# Fitting a helical minibinder to a cupin

The starting design is a 63-residue minibinder that lays two helices across a surface made mostly of loops. Its target is a cupin from Planctomycetia.

Target sequence: MIAAIRPSGTSCLSARCPATALGGLRQSICTNVQRKGIPWVAETFEIVDFAALPGIACPCGTARRGLMESESVPYSLHVTEISANARTHYHKRLTETYFILECDEDAALELNGEVIPVQPRQAVVVHPGTRHRAVGKMTVIIVASPKFDPADEWFD

Starting binder: MSAEYYEELLERNIRKYRRLRREYERAKRRGDAEEAEFLEYRLDQAQYYIEEYAEKARERAAQ

The binder's first helix meets the target's tail around D149 and A151, while its second runs from target F155 and R87 to target E69. All structures and outcomes here are computed predictions, not laboratory measurements. Every change is made to the baseline, the best binder so far.

## 1. Q45Y and A46V

In the second helix, Q45 rests against target S8, while A46 has no lasting contact. Is there any binding benefit from Q45Y with A46V?

Yes, a predicted benefit, and this design becomes the baseline. The binder shifts, and Y45 meets target C58 and P59 while hydrogen-bonding to target R65. V46 makes no steady contact. The ring and hydroxyl plausibly help, though neither change is tested alone.

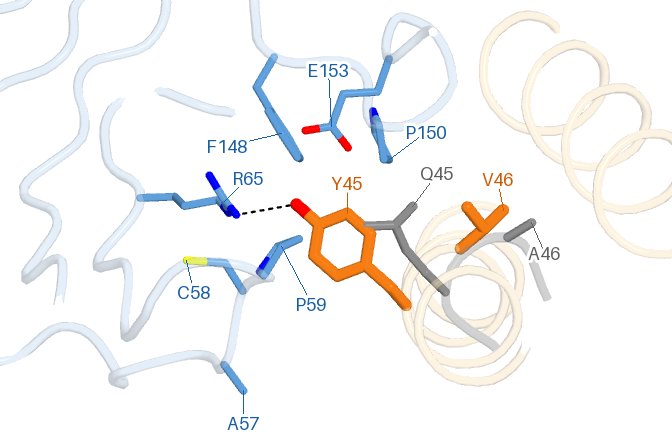
Q45Y and A46V near target C58, P59 and R65, with old side chains gray, new ones orange and target residues blue. These views use one predicted model apiece and draw its polar contacts as dashes; the discussion ignores those that don't recur across predictions.

## 2. Y5E and R12P

Y5 grazes target M68 and K147; R12 forms a salt bridge with target D149, near target R93. Would the Y5E, R12P design bind less well than the baseline?

Yes, far less well in the prediction, with no reliable placement. Proline removes the bridging charge and probably disrupts the first helix.

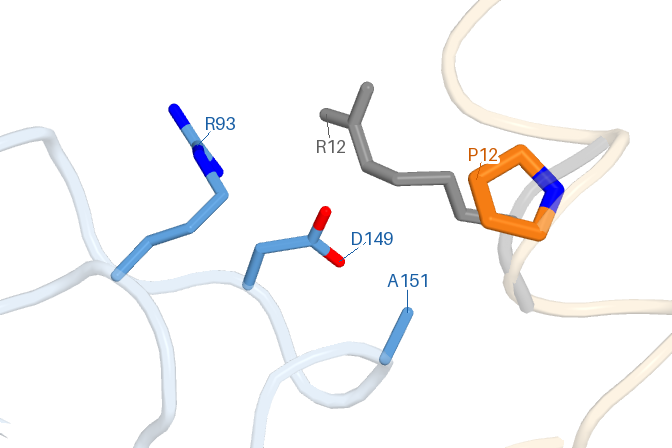
R12P near target R93, D149 and A151.

## 3. R12H, F38Y and Y45W

R12 pairs with target D149, F38 lies against target R87 and F155, and Y45 bonds to target R65. Do R12H, F38Y and Y45W weaken or strengthen binding?

They greatly weaken predicted binding, leaving the pose uncertain. Histidine is mostly uncharged and tryptophan lacks tyrosine's hydroxyl, so polar links may be lost.

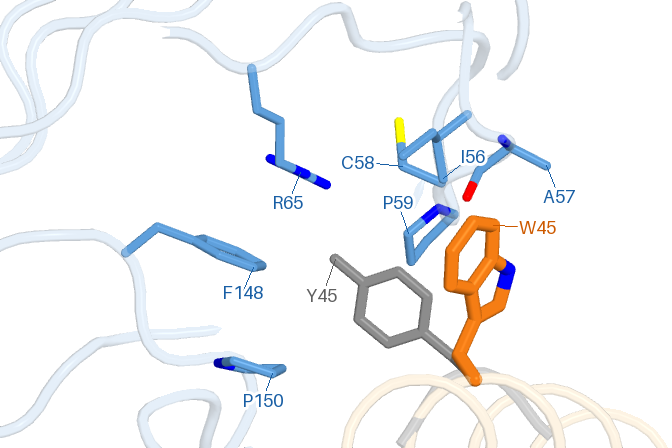
Y45W, overlaid on the earlier pose, near target C58, P59 and R65.

## 4. M1V, L9N and Y45E

M1 touches target E69 and E71, L9 target D149, and Y45 target C58, P59 and R65. Do M1V, L9N and Y45E hurt or help?

They badly hurt predicted binding. The pose shifts, V1 only skims the target, and N9 loses steady contact. E45 sits near target E153, suggesting that repulsion has replaced aromatic packing.

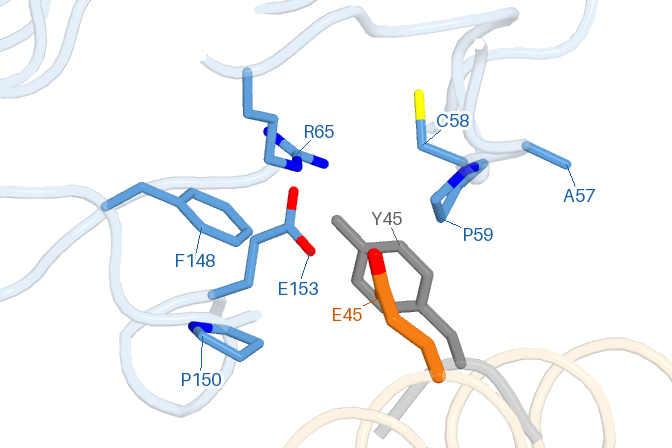
Y45E near target P59, R65 and E153.

## 5. Y5R, N13D and Y48S

Y5 brushes target M68 and K147, N13 hydrogen-bonds to target D149 and A151, and Y48 covers target I56. Is the Y5R, N13D, Y48S design an improvement or a regression?

A large predicted regression, without a dependable pose. Aspartate may repel target D149, and serine is probably too short to cover target I56.

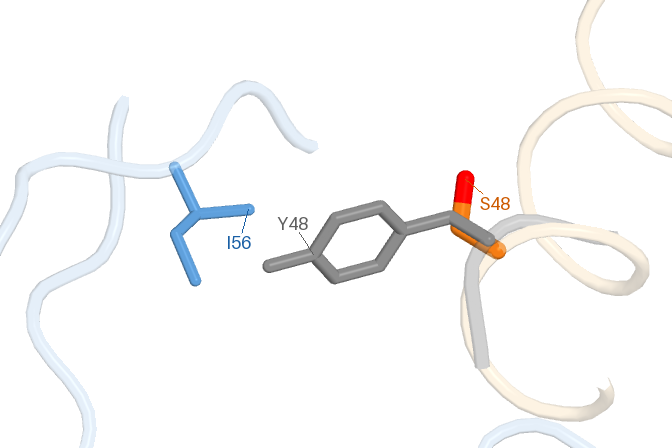
Y48S, overlaid on the earlier pose, beside target I56.

## 6. R12E, R19I and F38W

R12 bridges to target D149, R19 leans on target W154, and F38 meets target R87 and F155. Any binding benefit from R12E, R19I and F38W?

None; together they are a predicted liability. In a shifted pose, I19 and W38 keep their predecessors' partners, but E12 hardly reaches the target. The lost salt bridge is a likely contributor.

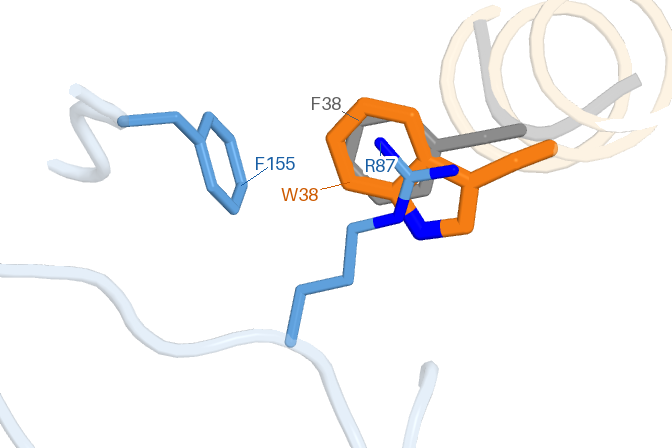
F38W beside target R87 and F155.

## 7. M1Y, K16M and F38E

M1 contacts target E69 and E71, K16 bonds to the backbone of target E153, and F38 touches target R87 and F155. Would the M1Y, K16M, F38E design bind less well?

Yes, predicted binding falls sharply, and no clear pose emerges. Methionine cannot supply lysine's hydrogen bond, and glutamate probably suits target F155 poorly.

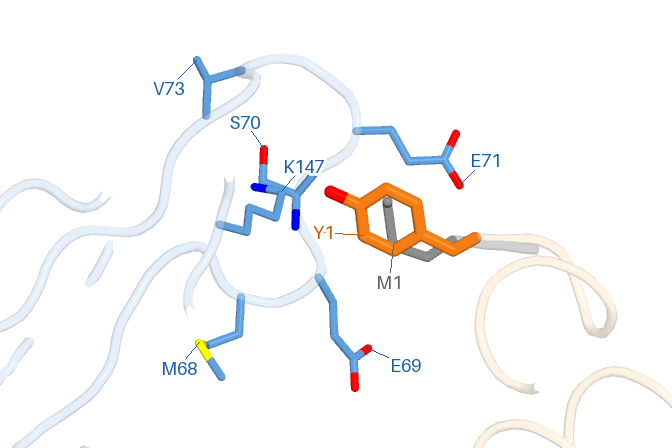
M1Y, overlaid on the earlier pose, near target E69, E71 and K147.

## 8. R18E and R42M

R18 has no steady partner; R42 pairs with target E153 and touches target F155. Do R18E and R42M weaken or strengthen binding?

Neither; predicted binding is steady, and the baseline stays. E18 remains unengaged, while M42 keeps the contact with target F155. This salt bridge appears dispensable.

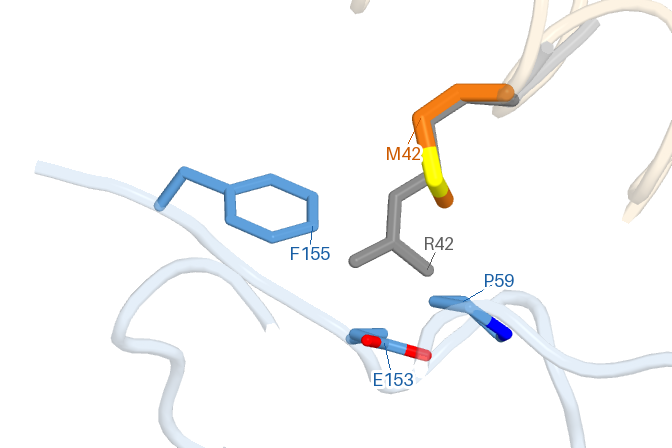
R42M near target P59, E153 and F155.

## 9. Y5F, R12Y and Y49F

Y5 grazes the target, and R12 pairs with target D149. Y49 bonds to target R65 and lies against target F148 and P150. Do Y5F, R12Y and Y49F hurt or help?

They hurt predicted binding severely, and the placement is unresolved. Losing both R12's charge and Y49's hydroxyl may be the reason.

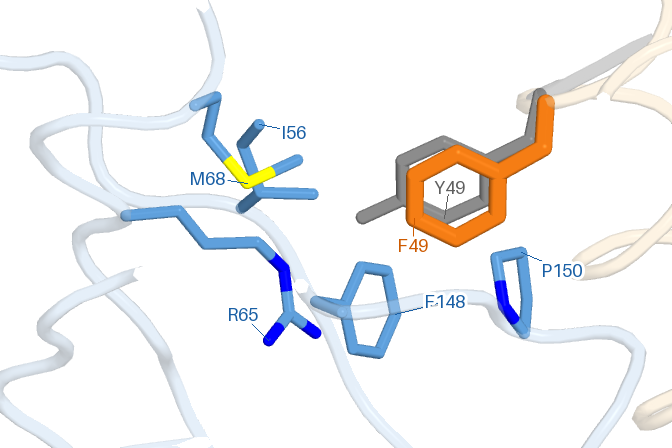
Y49F, overlaid on the earlier pose, near target R65, F148 and P150.

## 10. M1L, Y41F and R42M

M1 touches target E69 and E71, Y41 meets target P59 and bonds to target C58's backbone, and R42 engages target E153 and F155. Is the M1L, Y41F, R42M design an improvement or a regression?

A predicted improvement, and the new baseline. L1 additionally reaches target K147, F41 covers target A57, C58 and P59, and M42 spans target P59 and F155. Broader nonpolar packing seems to outweigh the lost polar links, though the credit cannot be divided.

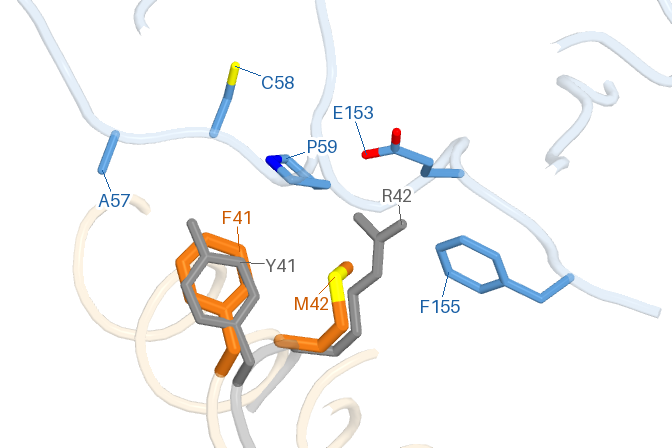
Y41F and R42M near target A57, C58, P59 and F155.

## 11. L1Y and R60Y

L1 sits against target E69, E71 and K147; R60 forms a salt bridge with target E69. Any binding benefit from L1Y and R60Y?

None; they are a large predicted liability. Y1 gains a hydrogen bond to target S70's backbone but stops packing against target E71, and Y60 has no steady partner. Removing positive charge beside this acidic loop may be costly.

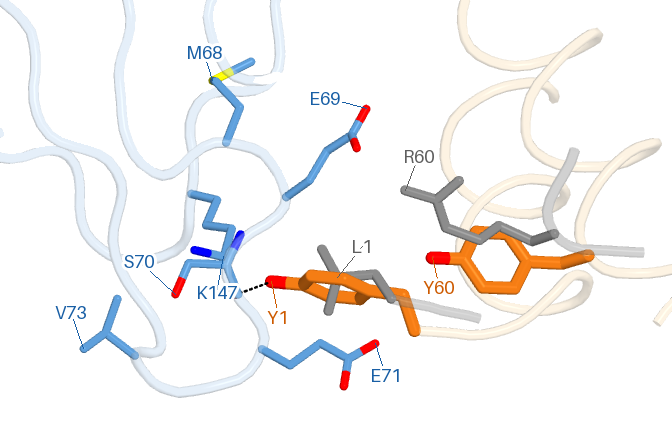
L1Y and R60Y near target E69, S70 and E71.

## 12. F41W and Y49D

F41 covers target A57 through P59, and Y49 engages target R65, F148 and P150. Would the F41W, Y49D design bind less well?

Yes, it is predicted to bind far less well, with no trustworthy pose. Aspartate gives up aromatic packing, and tryptophan may crowd the target loop.

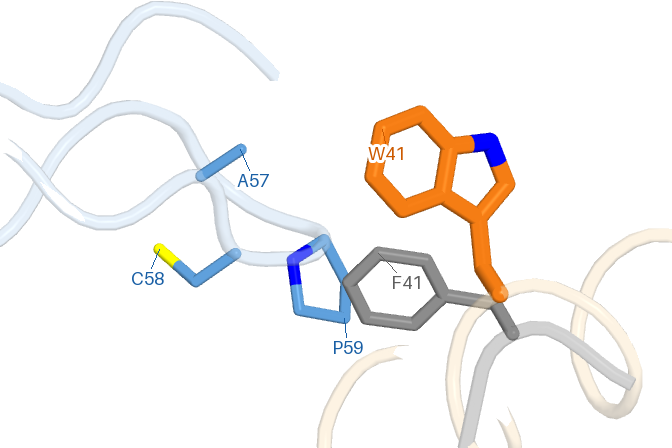
F41W beside target A57, C58 and P59.

## 13. F41L and Y48I

F41 and Y48 together cover the target loop from I56 to P59. Do F41L and Y48I weaken or strengthen binding?

They weaken predicted binding. Neither replacement holds a steady contact, suggesting that hydrophobicity is insufficient here without a ring's reach and flat face.

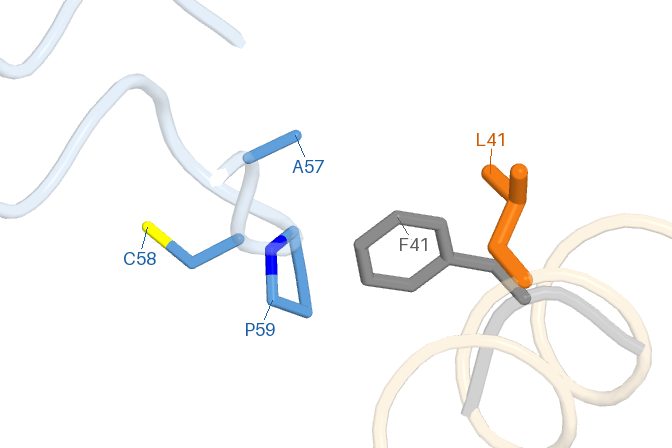
F41L beside target A57, C58 and P59.

## 14. M42R and Y45N

M42 touches target P59 and F155; Y45 meets target C58, P59 and R65. Do M42R and Y45N hurt or help?

They hurt predicted binding. R42 keeps target F155 and bonds to target E153's backbone, but N45 only brushes target P150, and binder Y48 leaves target I56. Since exchanging arginine and methionine appears neutral in design 8, the lost tyrosine is the likelier cause.

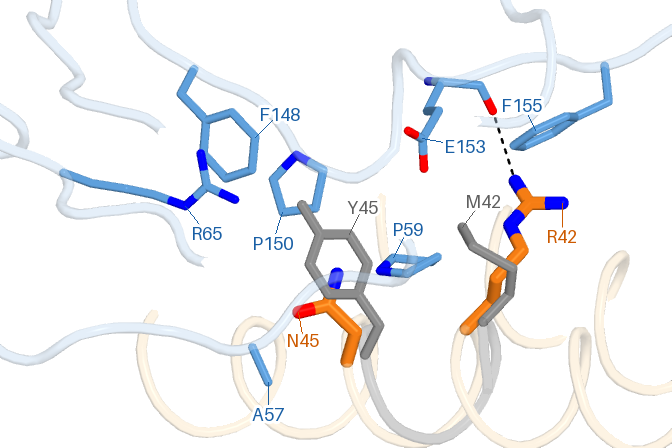
Y45N and M42R near target P59, R65, P150 and F155.

## 15. Y45Q and V46A

Y45 engages target C58, P59 and R65, while V46 has no regular partner. Is restoring the starting residues, through Y45Q and V46A, an improvement or a regression?

A predicted regression. Q45 bonds to target A57's backbone, which apparently cannot replace tyrosine's contacts. This agrees with design 1, though again the positions change together.

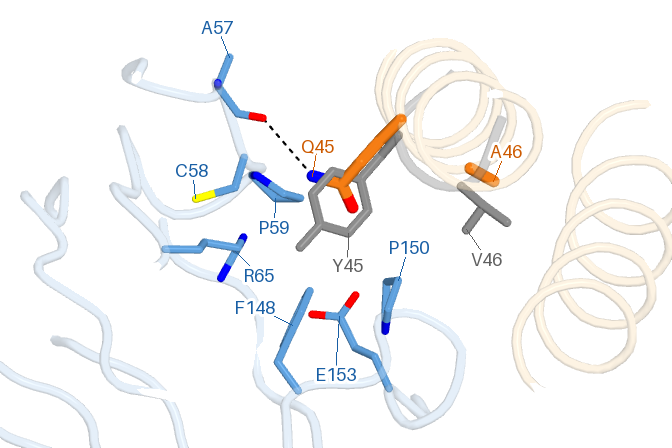
Y45Q and V46A near target A57, P59 and R65.

## 16. L1Q and F38D

L1 rests on target E69, E71 and K147, and F38 on target R87 and F155. Any binding benefit from L1Q and F38D?

None; the predicted loss is large. Q1 hydrogen-bonds to target S70 and E71 without leucine's packing. D38 disengages, and binder M42 loses target F155. Polar side chains seem poor substitutes at these sites.

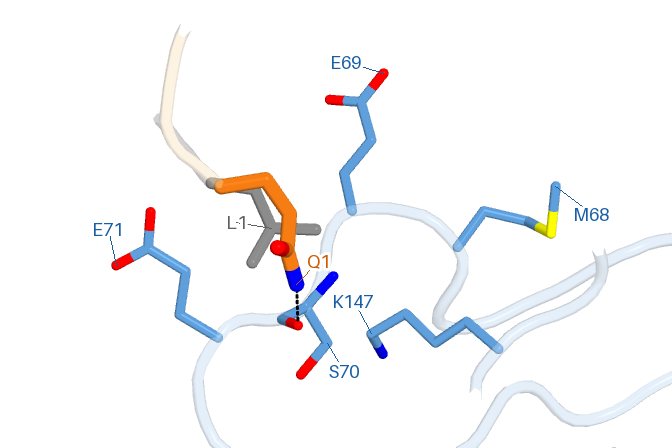
L1Q near target S70, E71 and K147.

## 17. Y6K and F38V

Y6 lightly touches target E69, while F38 lies against target R87 and F155. Would the Y6K, F38V design bind less well?

Yes, far less well by prediction, with no settled placement. Valine may be too short to replace the ring, though Y6K could also contribute.

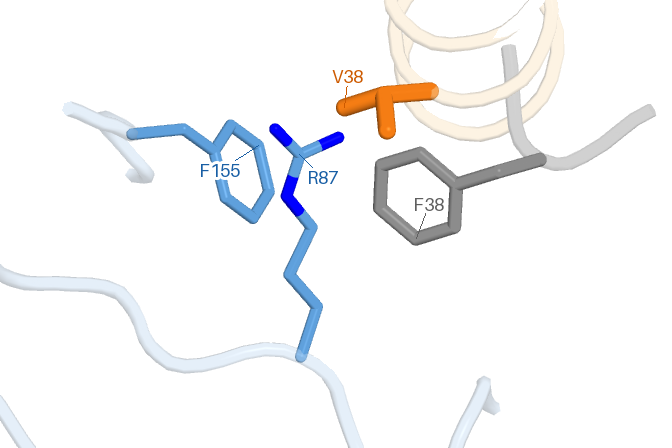
F38V beside target R87 and F155.

## What this target wants

The best binder is design 10, which carries M1L, Y41F, R42M, Q45Y and A46V. It has a confidently modelled interface and is predicted to bind far better than the start.

Final binder: LSAEYYEELLERNIRKYRRLRREYERAKRRGDAEEAEFLEFMLDYVQYYIEEYAEKARERAAQ

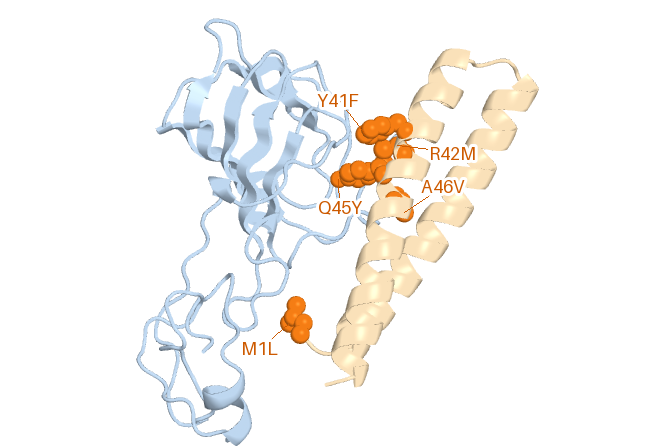
The final complex, with the target pale blue, the binder pale orange and side chains that differ from the start as orange spheres.

The predictions favor an aromatic face on the second helix: F38 against target R87 and F155, F41 against target A57 through P59, and Y48 against target I56. Y45 and Y49 combine packing with hydrogen bonds to target R65. Position 42 accepts arginine or methionine, the latter also reaching target P59.

Around this face, they favor R12 and N13 bonding to target D149, K16 bonding to the tail's backbone, and L1, K56 and R60 meeting the acidic loop at target E69.

Because changes come in groups, individual preferences remain inferences. Still, the predictions argue against shrinking the interface rings, replacing them with acids or tryptophan, and removing the positive charge at binder position 12 or 60.